# Nanobody substitutions against PanD regulatory factor

The target is the bacterial PanD regulatory factor: MDITIVQAKPVDAEDILLLQQMAYQSEALLYQDDSIPALQQTLESLRAQFTNTLLLKASLAEGRIVGSVRGHVVGNTCHVGRLIVHPNFQRRGIGSDLLNALERQFPDITRFELFTGHKSAGNLRLYRRHGYQEYRREPIHAGLTMIYLEKHQTRT

The starting nanobody, numbered sequentially along its chain: QVQLQESGGGSVQAGGSLTLSCAASGYIFYRGAIGWFRQAPGKENEGVAAIEVGDFATTYADSVKGRFTISRDNAKDTVYLRMNSLKPEDTAIYYCASGTTLLLDPSKRKYWGQGTQVTVSS

The two are predicted to dock like this:
């Protein structure tokens, strides 16, 4: 199985949005919350996001997008978000490869940060394996605590 | 409890610029999108722009695209609305509001600031 990771372009937005909606269904169920912004993003909003956010796509050889990740830079921090892998392609290292590829796009950034829910065990294991460390917790409601993680890096 | 405080309103001539700030506190950030809404005299409240707290995804009303920019500073828990090329029809009370939606629908917003006046003269 050959996976190619490259920068996504606005023409990819519809396919990425469909993947996003599919991937976030399990998160909505896990936290009993179908009103999360990831499920409400419009195609127009996603297309506009390309102007100030780096999106990567993971594609099969035939061009099908099976994974994506985003990085948005503020100051010396890259905010990592929307790390998604198609359910049928999980547990194959695609999420790890996407995260590595995104970080390599920002060699001058000194800090990466992200967040995930406390029940998202797979995400937490992935981020910790990549050197992210928890720096903040934020209780949202009885079923959800938000875990914020960061990774520092040395730039040249 | 979520609290929102707007600042940066004022008077400016057409073609001018202003930047509004919305200081946000509370713990609805993961689910939240903070939006700017405005109400001109005799008009209904309308959405202007919104930004997702966690992902920085944005949406804009057609009437402000290309002129207004919404942004966020995680370190200060503050959302900004940079308004360029202002027109007299941008005159309104501007509110920041928080909710669980990126949509520009005032009925979907739970927490509201007190508002800041923007006046654009010819």
């Amino acid at each position: 199985m050959d996976i190619t990771i490259v920068q996504a372009k606005p023409v990819d937005a519809e396919d990425i949005l469909l993947l996003q909606q599919m991937a976030y269904q399990s998160e909505a169920l896990l936290y009993q919350d179908d009103s999360i912004p990831a499920l409400q993003q419009t195609l127009e909003s996603l297309r506009a996001q390309f102007t100030n956010t780096l999106l990567l796509k993971a594609s099969l050889a035939e061009g099908r997008i099976v994974g994506s990740v985003r990085g948005h830079v503020v100051g010396n921090t890259c905010h990592v978000g929307r790390l998604i892998v198609h359910p049928n392609f999980q547990r194959r290292g695609i999420g790890s490869d996407l995260l590595n590829a995104l970080e390599r796009q920002f060699p001058d950034i000194t800090r990466f940060e992200l967040f995930t829910g406390h029940k998202s065990a797979g995400n937490l294991r992935l981020y910790r394996r990549h050197g992210y460390q928890e720096y903040r917790r934020e209780p949202i409601h009885a079923g959800l605590t938000m875990i914020y993680l960061e990774k520092h890096q040395t730039r040249t | 409890q979520v609290q929102l405080q707007e600042s940066g309103g004022g008077s400016v001539q057409a073609g001018g610029s202003l930047t509004l700030s919305c200081a946000a506190s509370g713990y609805i950030f993961y689910r939240g999108a903070i939006g700017w809404f405005r109400q001109a005299p005799g008009k209904e409240n309308e959405g202007v722009a919104a930004i997702e707290v966690g992902d920085f995804a944005t949406t804009y009303a057609d009437s402000v695209k290309g002129r207004f920019t919404i942004s966020r500073d995680n370190a200060k828990d503050t959302v900004y609305l940079r308004m360029n090329s202002l027109k007299p029809e941008d005159t309104a009370i501007y509110y920041c509001a928080s909710g669980t939606t990126l949509l520009l629908d005032p009925s979907k917003r739970k927490y509201w600031g007190q508002g800041t006046q923007v006046t654009v003269s010819s």

None of these binders has been made or assayed, so every structure and outcome is a prediction.

## Round 1: Glu52Ala and Phe56His

With Glu52Ala and Phe56His in CDR2, the design ranks far worse than the starting sequence. In the original binder, Glu52 forms a salt bridge with target Arg82 and rests against Pro37, while Phe56 lies against target His72 and His79. The variant cannot be placed reliably. Losing the charge pair or the nonpolar ring could each contribute, and both substitutions are dropped.

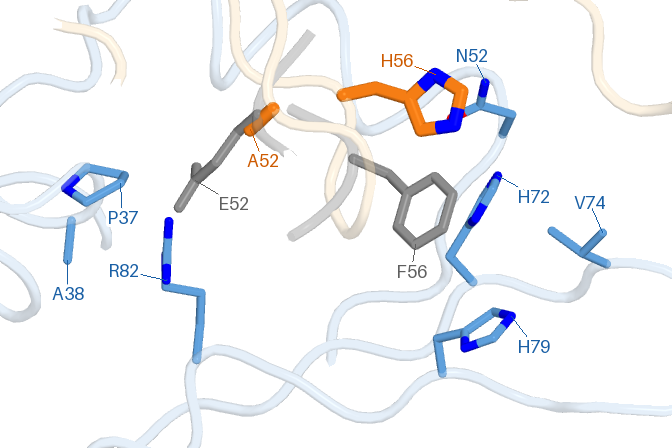
Glu52Ala and Phe56His near target Pro37, His72, His79 and Arg82, with old side chains gray, new ones orange and target residues blue. Only one of the repeated predictions is pictured each time, with dashes for its possible hydrogen bonds; the text goes by what most predictions agree on, which may be fewer bonds.

## Round 2: Phe29His, Tyr30Ser, Thr100Arg and Lys110Asp

Combining Phe29His, Tyr30Ser, Thr100Arg and Lys110Asp ranks better and gives a new parent sequence. In CDR1, Phe29 only grazes target Glu138 and Tyr148, whereas His29 settles against Ile140. Tyr30 covers target Ile36, Ile140, Leu144 and Met146; the smaller Ser30 meets Phe115 and Tyr148 instead. The binder shifts, its Arg31 takes over much of the vacated hydrophobic patch, and its Asn74 loses a hydrogen bond to target Glu113.

In CDR3, Arg100 trades threonine's backbone hydrogen bond to target Gln40 for glancing contacts, and position 110 stays clear of the interface. The CDR1 rearrangement may explain the gain, but no substitution is isolated.

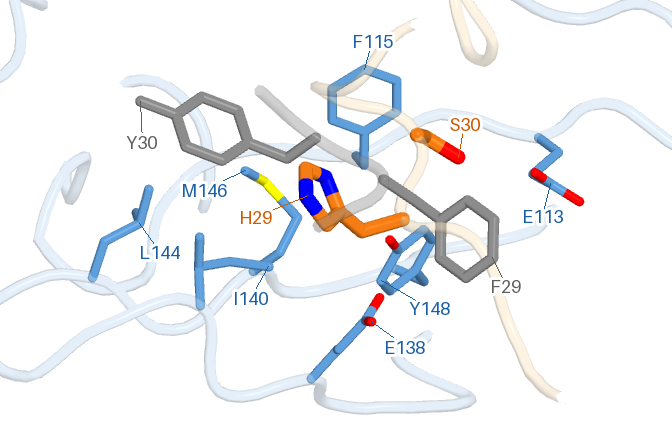
Tyr30Ser and Phe29His with target Phe115, Ile140, Leu144, Met146 and Tyr148.

## Round 3: Thr101Ser

Thr101Ser ranks about level with the parent sequence and is not kept. Threonine at this CDR3 position brushes target Gln40. Serine hydrogen-bonds to it, as does the backbone of binder Leu102. Bonds at the surface compete with water, which may be why these bring no evident benefit.

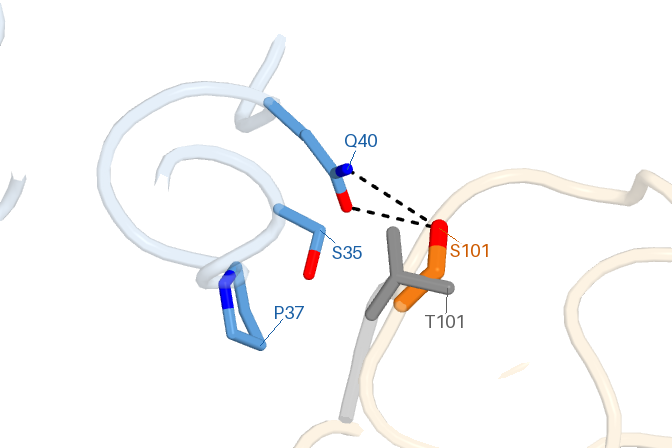
Thr101Ser beside target Ser35, Pro37 and Gln40.

## Round 4: Tyr27Arg and Asp55Gly

The variant carrying Tyr27Arg and Asp55Gly ranks worse, so the parent sequence stays. Binder Tyr27 leans on target Glu138. Asp55, in CDR2, does considerably more, forming salt bridges with target Arg70 and Arg82 and hydrogen bonds with Gln49. No dependable binding geometry emerges for the variant. Stripping the carboxylate from this basic site is the likelier cause, although Arg27 may share the blame.

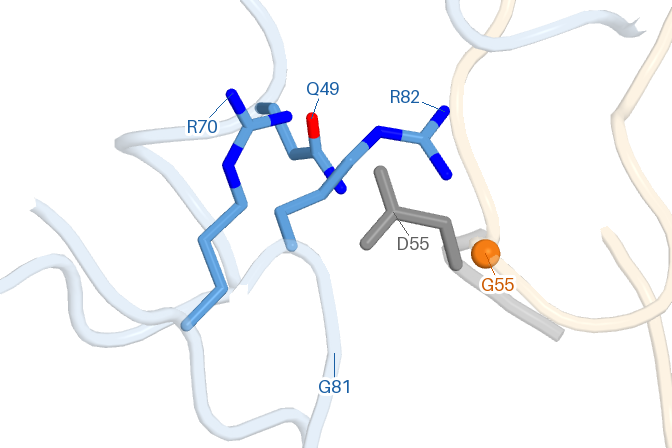
Asp55Gly with target Gln49, Arg70 and Arg82.

## Round 5: Ser30Gly and Thr58Ile

Together, Ser30Gly and Thr58Ile rank far worse and are discarded. Binder Ser30 fits against target Phe115 and Tyr148, and Thr58 in CDR2 has a backbone hydrogen bond with target Ser45. Glycine removes a side chain and may loosen CDR1, while isoleucine adds nonpolar bulk near a polar site. The variant's placement is too uncertain to show which matters.

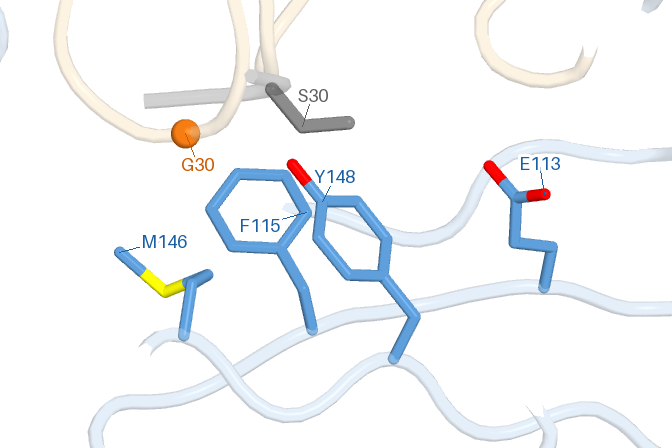
Ser30Gly near target Phe115, Met146 and Tyr148.

## Round 6: Glu52Pro and Leu102Ile

Glu52Pro with Leu102Ile ranks far below the parent sequence, and neither is retained. The modelled complex is again unreliable. Binder Leu102 makes only slight contact with target Ser45, so isoleucine seems a mild change. Proline, however, removes Glu52's salt bridge to target Arg82 and constrains the backbone. As in round 1, the acid at 52 appears useful, though it is never replaced alone.

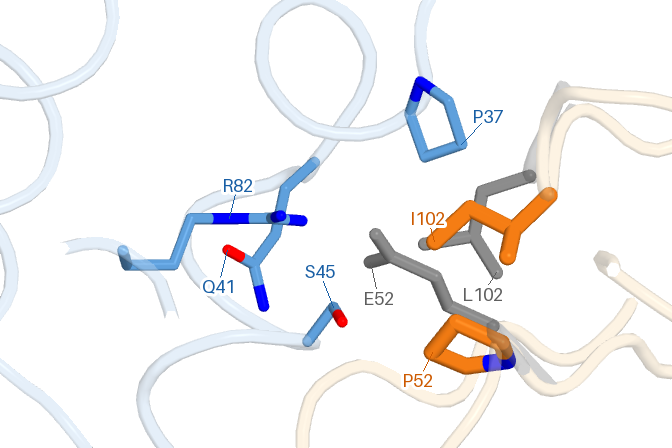
Leu102Ile and Glu52Pro laid onto the earlier design's pose, with target Pro37, Ser45 and Arg82.

## Round 7: Arg31Tyr and Gly32Ile

Introducing Arg31Tyr and Gly32Ile ranks better, and both enter the parent sequence. Binder Arg31 pairs with target Asp33 while lying across Ile36, Leu144 and Met146. Tyrosine gives up the salt bridge, keeps the hydrophobic contacts and adds Pro37. An aromatic ring plausibly suits this nonpolar surface more than a charged group does. Binder Ser30 also gains a hydrogen bond to target Tyr148. Position 32 has no lasting target contact as either residue, but isoleucine could help shape the loop.

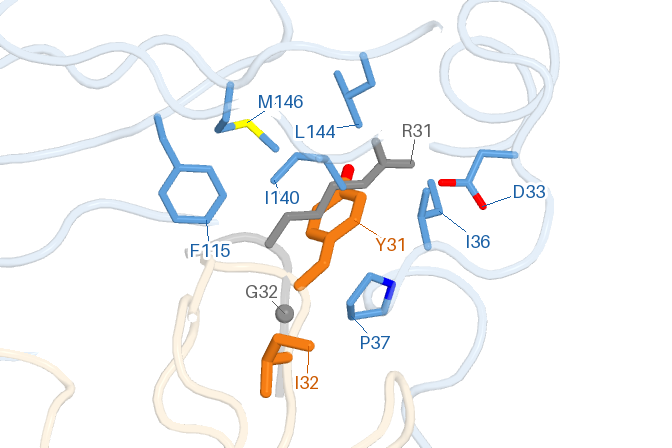
Arg31Tyr and Gly32Ile with target Asp33, Ile36, Pro37, Leu144 and Met146.

## Round 8: His29Arg, Tyr31Ile, Asp55Leu and Thr58Met

The set His29Arg, Tyr31Ile, Asp55Leu and Thr58Met ranks far worse and is left behind. Arg29 leaves histidine's partners, target Glu138 and Ile140, for Tyr148 and the like-charged Arg136. Ile31 loses tyrosine's hold on the hydrophobic patch. Leu55 touches target His72 in place of aspartate's salt bridges and hydrogen bonds, and Met58 only skims target Ser45, without the backbone bond.

The binder moves, giving its Phe56 new contacts but pulling Ser30 off target Phe115. With both CDR1 and CDR2 disturbed, no single cause can be assigned.

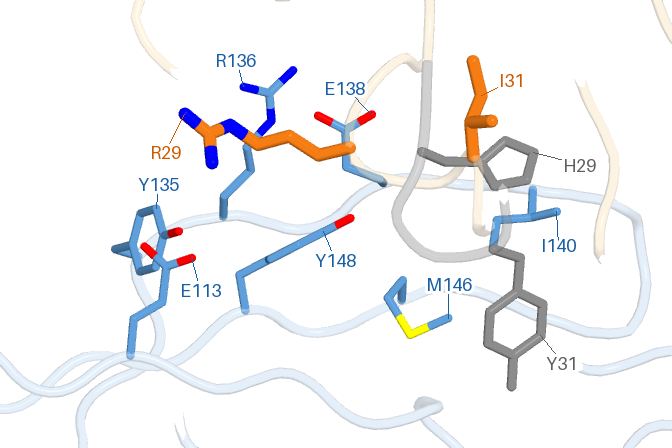
His29Arg and Tyr31Ile near target Arg136, Glu138, Ile140 and Tyr148.

## Round 9: Gly54Thr and Leu102Asp

Pairing Gly54Thr with Leu102Asp produces a design that ranks far worse, leaving the parent sequence unchanged. Binder Gly54 and Leu102 lightly touch target Phe115 and Ser45, respectively, and the variant has no well-defined position on the target. A branched side chain at 54 might crowd the interface or distort the turn that presents Asp55, but the new charge at 102 could also contribute.

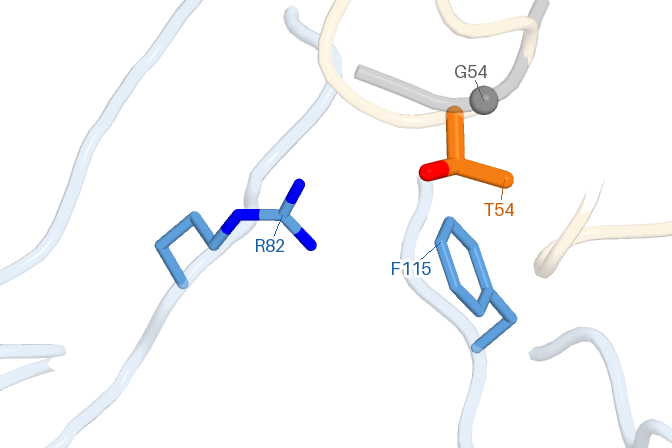
Gly54Thr between target Arg82 and Phe115.

## Round 10: Tyr31Asn

On its own, Tyr31Asn ranks worse, and tyrosine stays. Where the binder's ring sits firmly on target Ile36, Pro37, Leu144 and Met146, the short polar asparagine scarcely reaches the patch and loses Met146 altogether. This supports a preference for a broad, largely nonpolar side chain at 31.

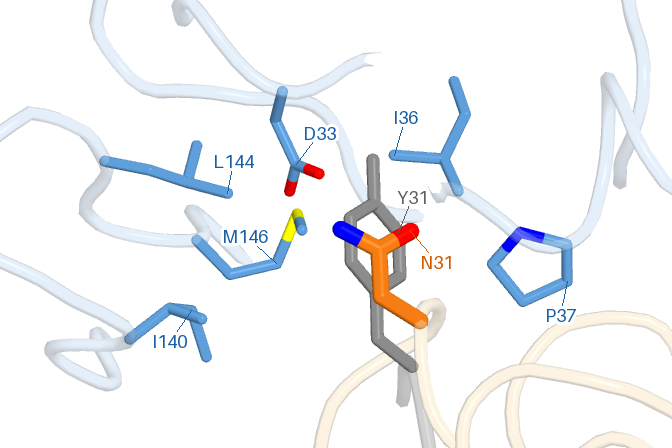
Tyr31Asn with target Ile36, Pro37, Leu144 and Met146.

## Round 11: Leu102Asp and Leu103Gln

Leu102Asp and Leu103Gln yield a design that ranks better and becomes the parent sequence. The CDR3 leucines offer little direct contact. Asp102 now hydrogen-bonds to target Ser45, while Gln103 bonds to the backbone of target Gln40 and lies against Thr42. Binder Arg100 gains a hydrogen bond to target Ser35 and Thr101 closes on Gln40, although Thr58 loses its bond to Ser45.

Polar side chains seem to match this polar stretch of the target. Asp102's presence here also points to Gly54Thr as the problem in round 9, unless Asp102 depends on Gln103.

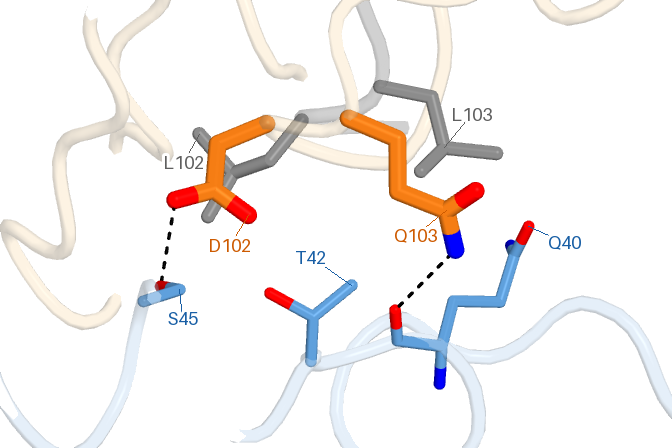
Leu102Asp and Leu103Gln with target Gln40, Thr42 and Ser45.

## Round 12: Ser30Arg

Ser30Arg ranks worse than the parent sequence and is set aside. Binder Ser30 nestles against target Phe115 and hydrogen-bonds to Tyr148. Arginine still touches Tyr148, but loses those bonds and the Phe115 contact, and brings its positive charge near target Arg136. Bulk and repulsion probably outweigh the backbone bond that binder Arg100 gains to target Gln40.

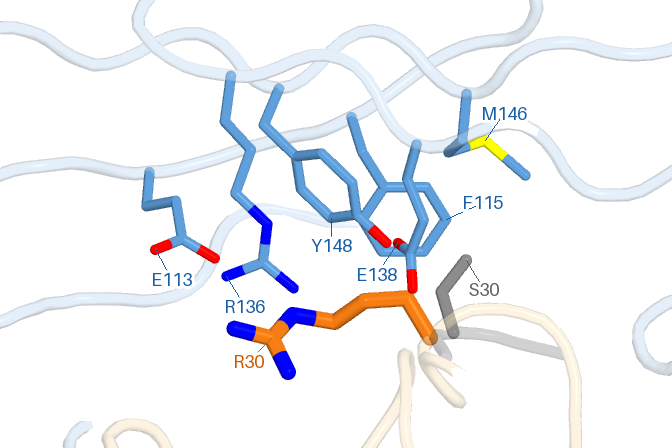
Ser30Arg near target Phe115, Arg136 and Tyr148.

## Round 13: Tyr27Glu, Ile28Leu, Ser30Asn and Thr101Ala

With Tyr27Glu, Ile28Leu, Ser30Asn and Thr101Ala, the binder ranks far worse, and none is kept. Position 27 is off the interface before and after, and position 28 remains at the fringe of target Glu138. Asn30 touches target Phe115 and Tyr148 but lacks serine's hydrogen bonds. Ala101 loses contact with target Gln40, and the binder's Arg100 and Gln103 lose hydrogen bonds nearby. Thr58 recovers its bond to target Ser45, apparently too little to offset the losses in CDR1 and CDR3.

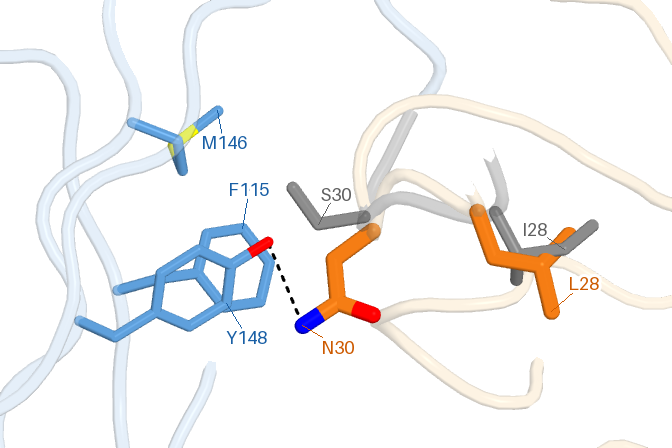
Ser30Asn and Ile28Leu with target Phe115, Met146 and Tyr148.

## Round 14: Ser30Asn and Arg100Gly

Ser30Asn alongside Arg100Gly also ranks far worse, so the parent sequence holds. Asn30 keeps the backbone hydrogen bond to target Tyr148 but not serine's side-chain bond. Binder Arg100 by now forms a salt bridge with target Asp33 and a hydrogen bond with Ser35. Glycine can supply neither side-chain interaction, and binder Gln103 slips off target Thr42. The lost charge pair is a plausible cause, but Asn30 appears in round 13 as well and may be costly itself.

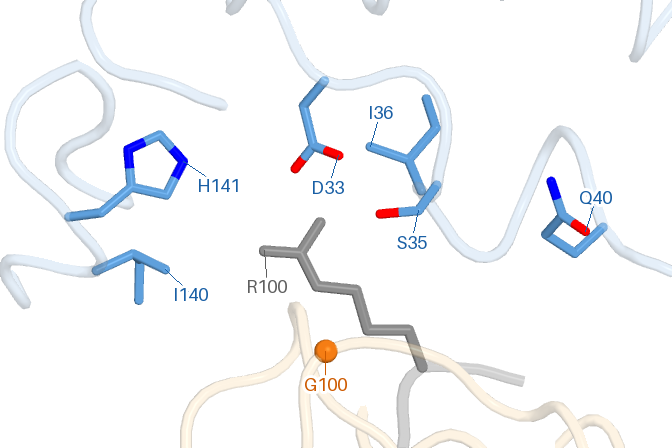
Arg100Gly near target Asp33, Ser35 and Gln40.

## Round 15: Val53Leu

Val53Leu ranks better and is carried forward. Neither side chain at this CDR2 position makes sustained contact with the target. Elsewhere, binder Ser30 fits more closely against target Tyr148 and Arg100 gains a backbone bond to Gln40, while Tyr31 loses contact with Ile140. The effect is presumably indirect, and the contacts do not establish its cause.

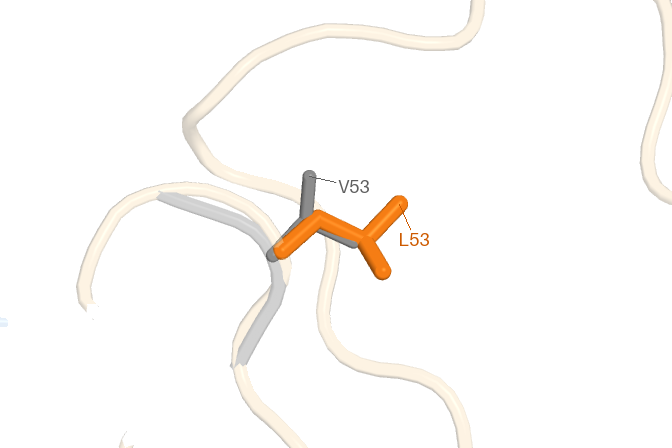
Val53Leu, with no target residue close enough to be drawn.

## The resulting design

The best design carries Phe29His, Tyr30Ser, Arg31Tyr, Gly32Ile, Val53Leu, Thr100Arg, Leu102Asp, Leu103Gln and Lys110Asp. It ranks far better than the start, and its interface is predicted with confidence.

Its sequence is: QVQLQESGGGSVQAGGSLTLSCAASGYIHSYIAIGWFRQAPGKENEGVAAIELGDFATTYADSVKGRFTISRDNAKDTVYLRMNSLKPEDTAIYYCASGRTDQLDPSKRDYWGQGTQVTVSS

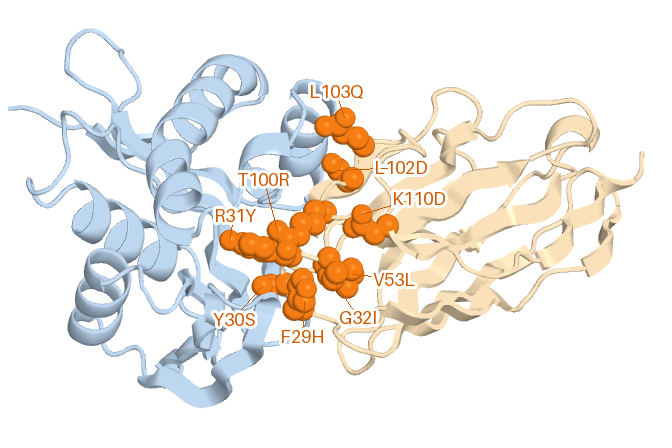
The whole final complex, with the target pale blue, the binder pale orange and side chains that differ from the start as orange spheres.

## What this target wants

In CDR1, the predictions favor an aromatic residue at 31 over target Ile36, Pro37, Leu144 and Met146, and a small hydrogen-bonding serine at 30 beside Phe115 and Tyr148. Binder His29 adds contact with target Glu138 and Ile140.

In CDR2, they favor acids at 52 and 55 facing target Arg82, with Asp55 also reaching Arg70 and Gln49. Binder Phe56 covers target His72, Val74 and His79, supported by glycine at 54 and leucine at 53.

In CDR3, they favor polar partners: Arg100 for target Asp33 and Ser35, threonine or serine at 101 for Gln40, Asp102 for Ser45, and Gln103 for Gln40 and Thr42.

They disfavor a positive charge near target Arg136, a short polar side chain at 31, loss of the CDR2 acids and probably added bulk at 54. Only the preferences at 30, 31, 53 and 101 draw on single substitutions; the others are inferred from combinations and modelled contacts.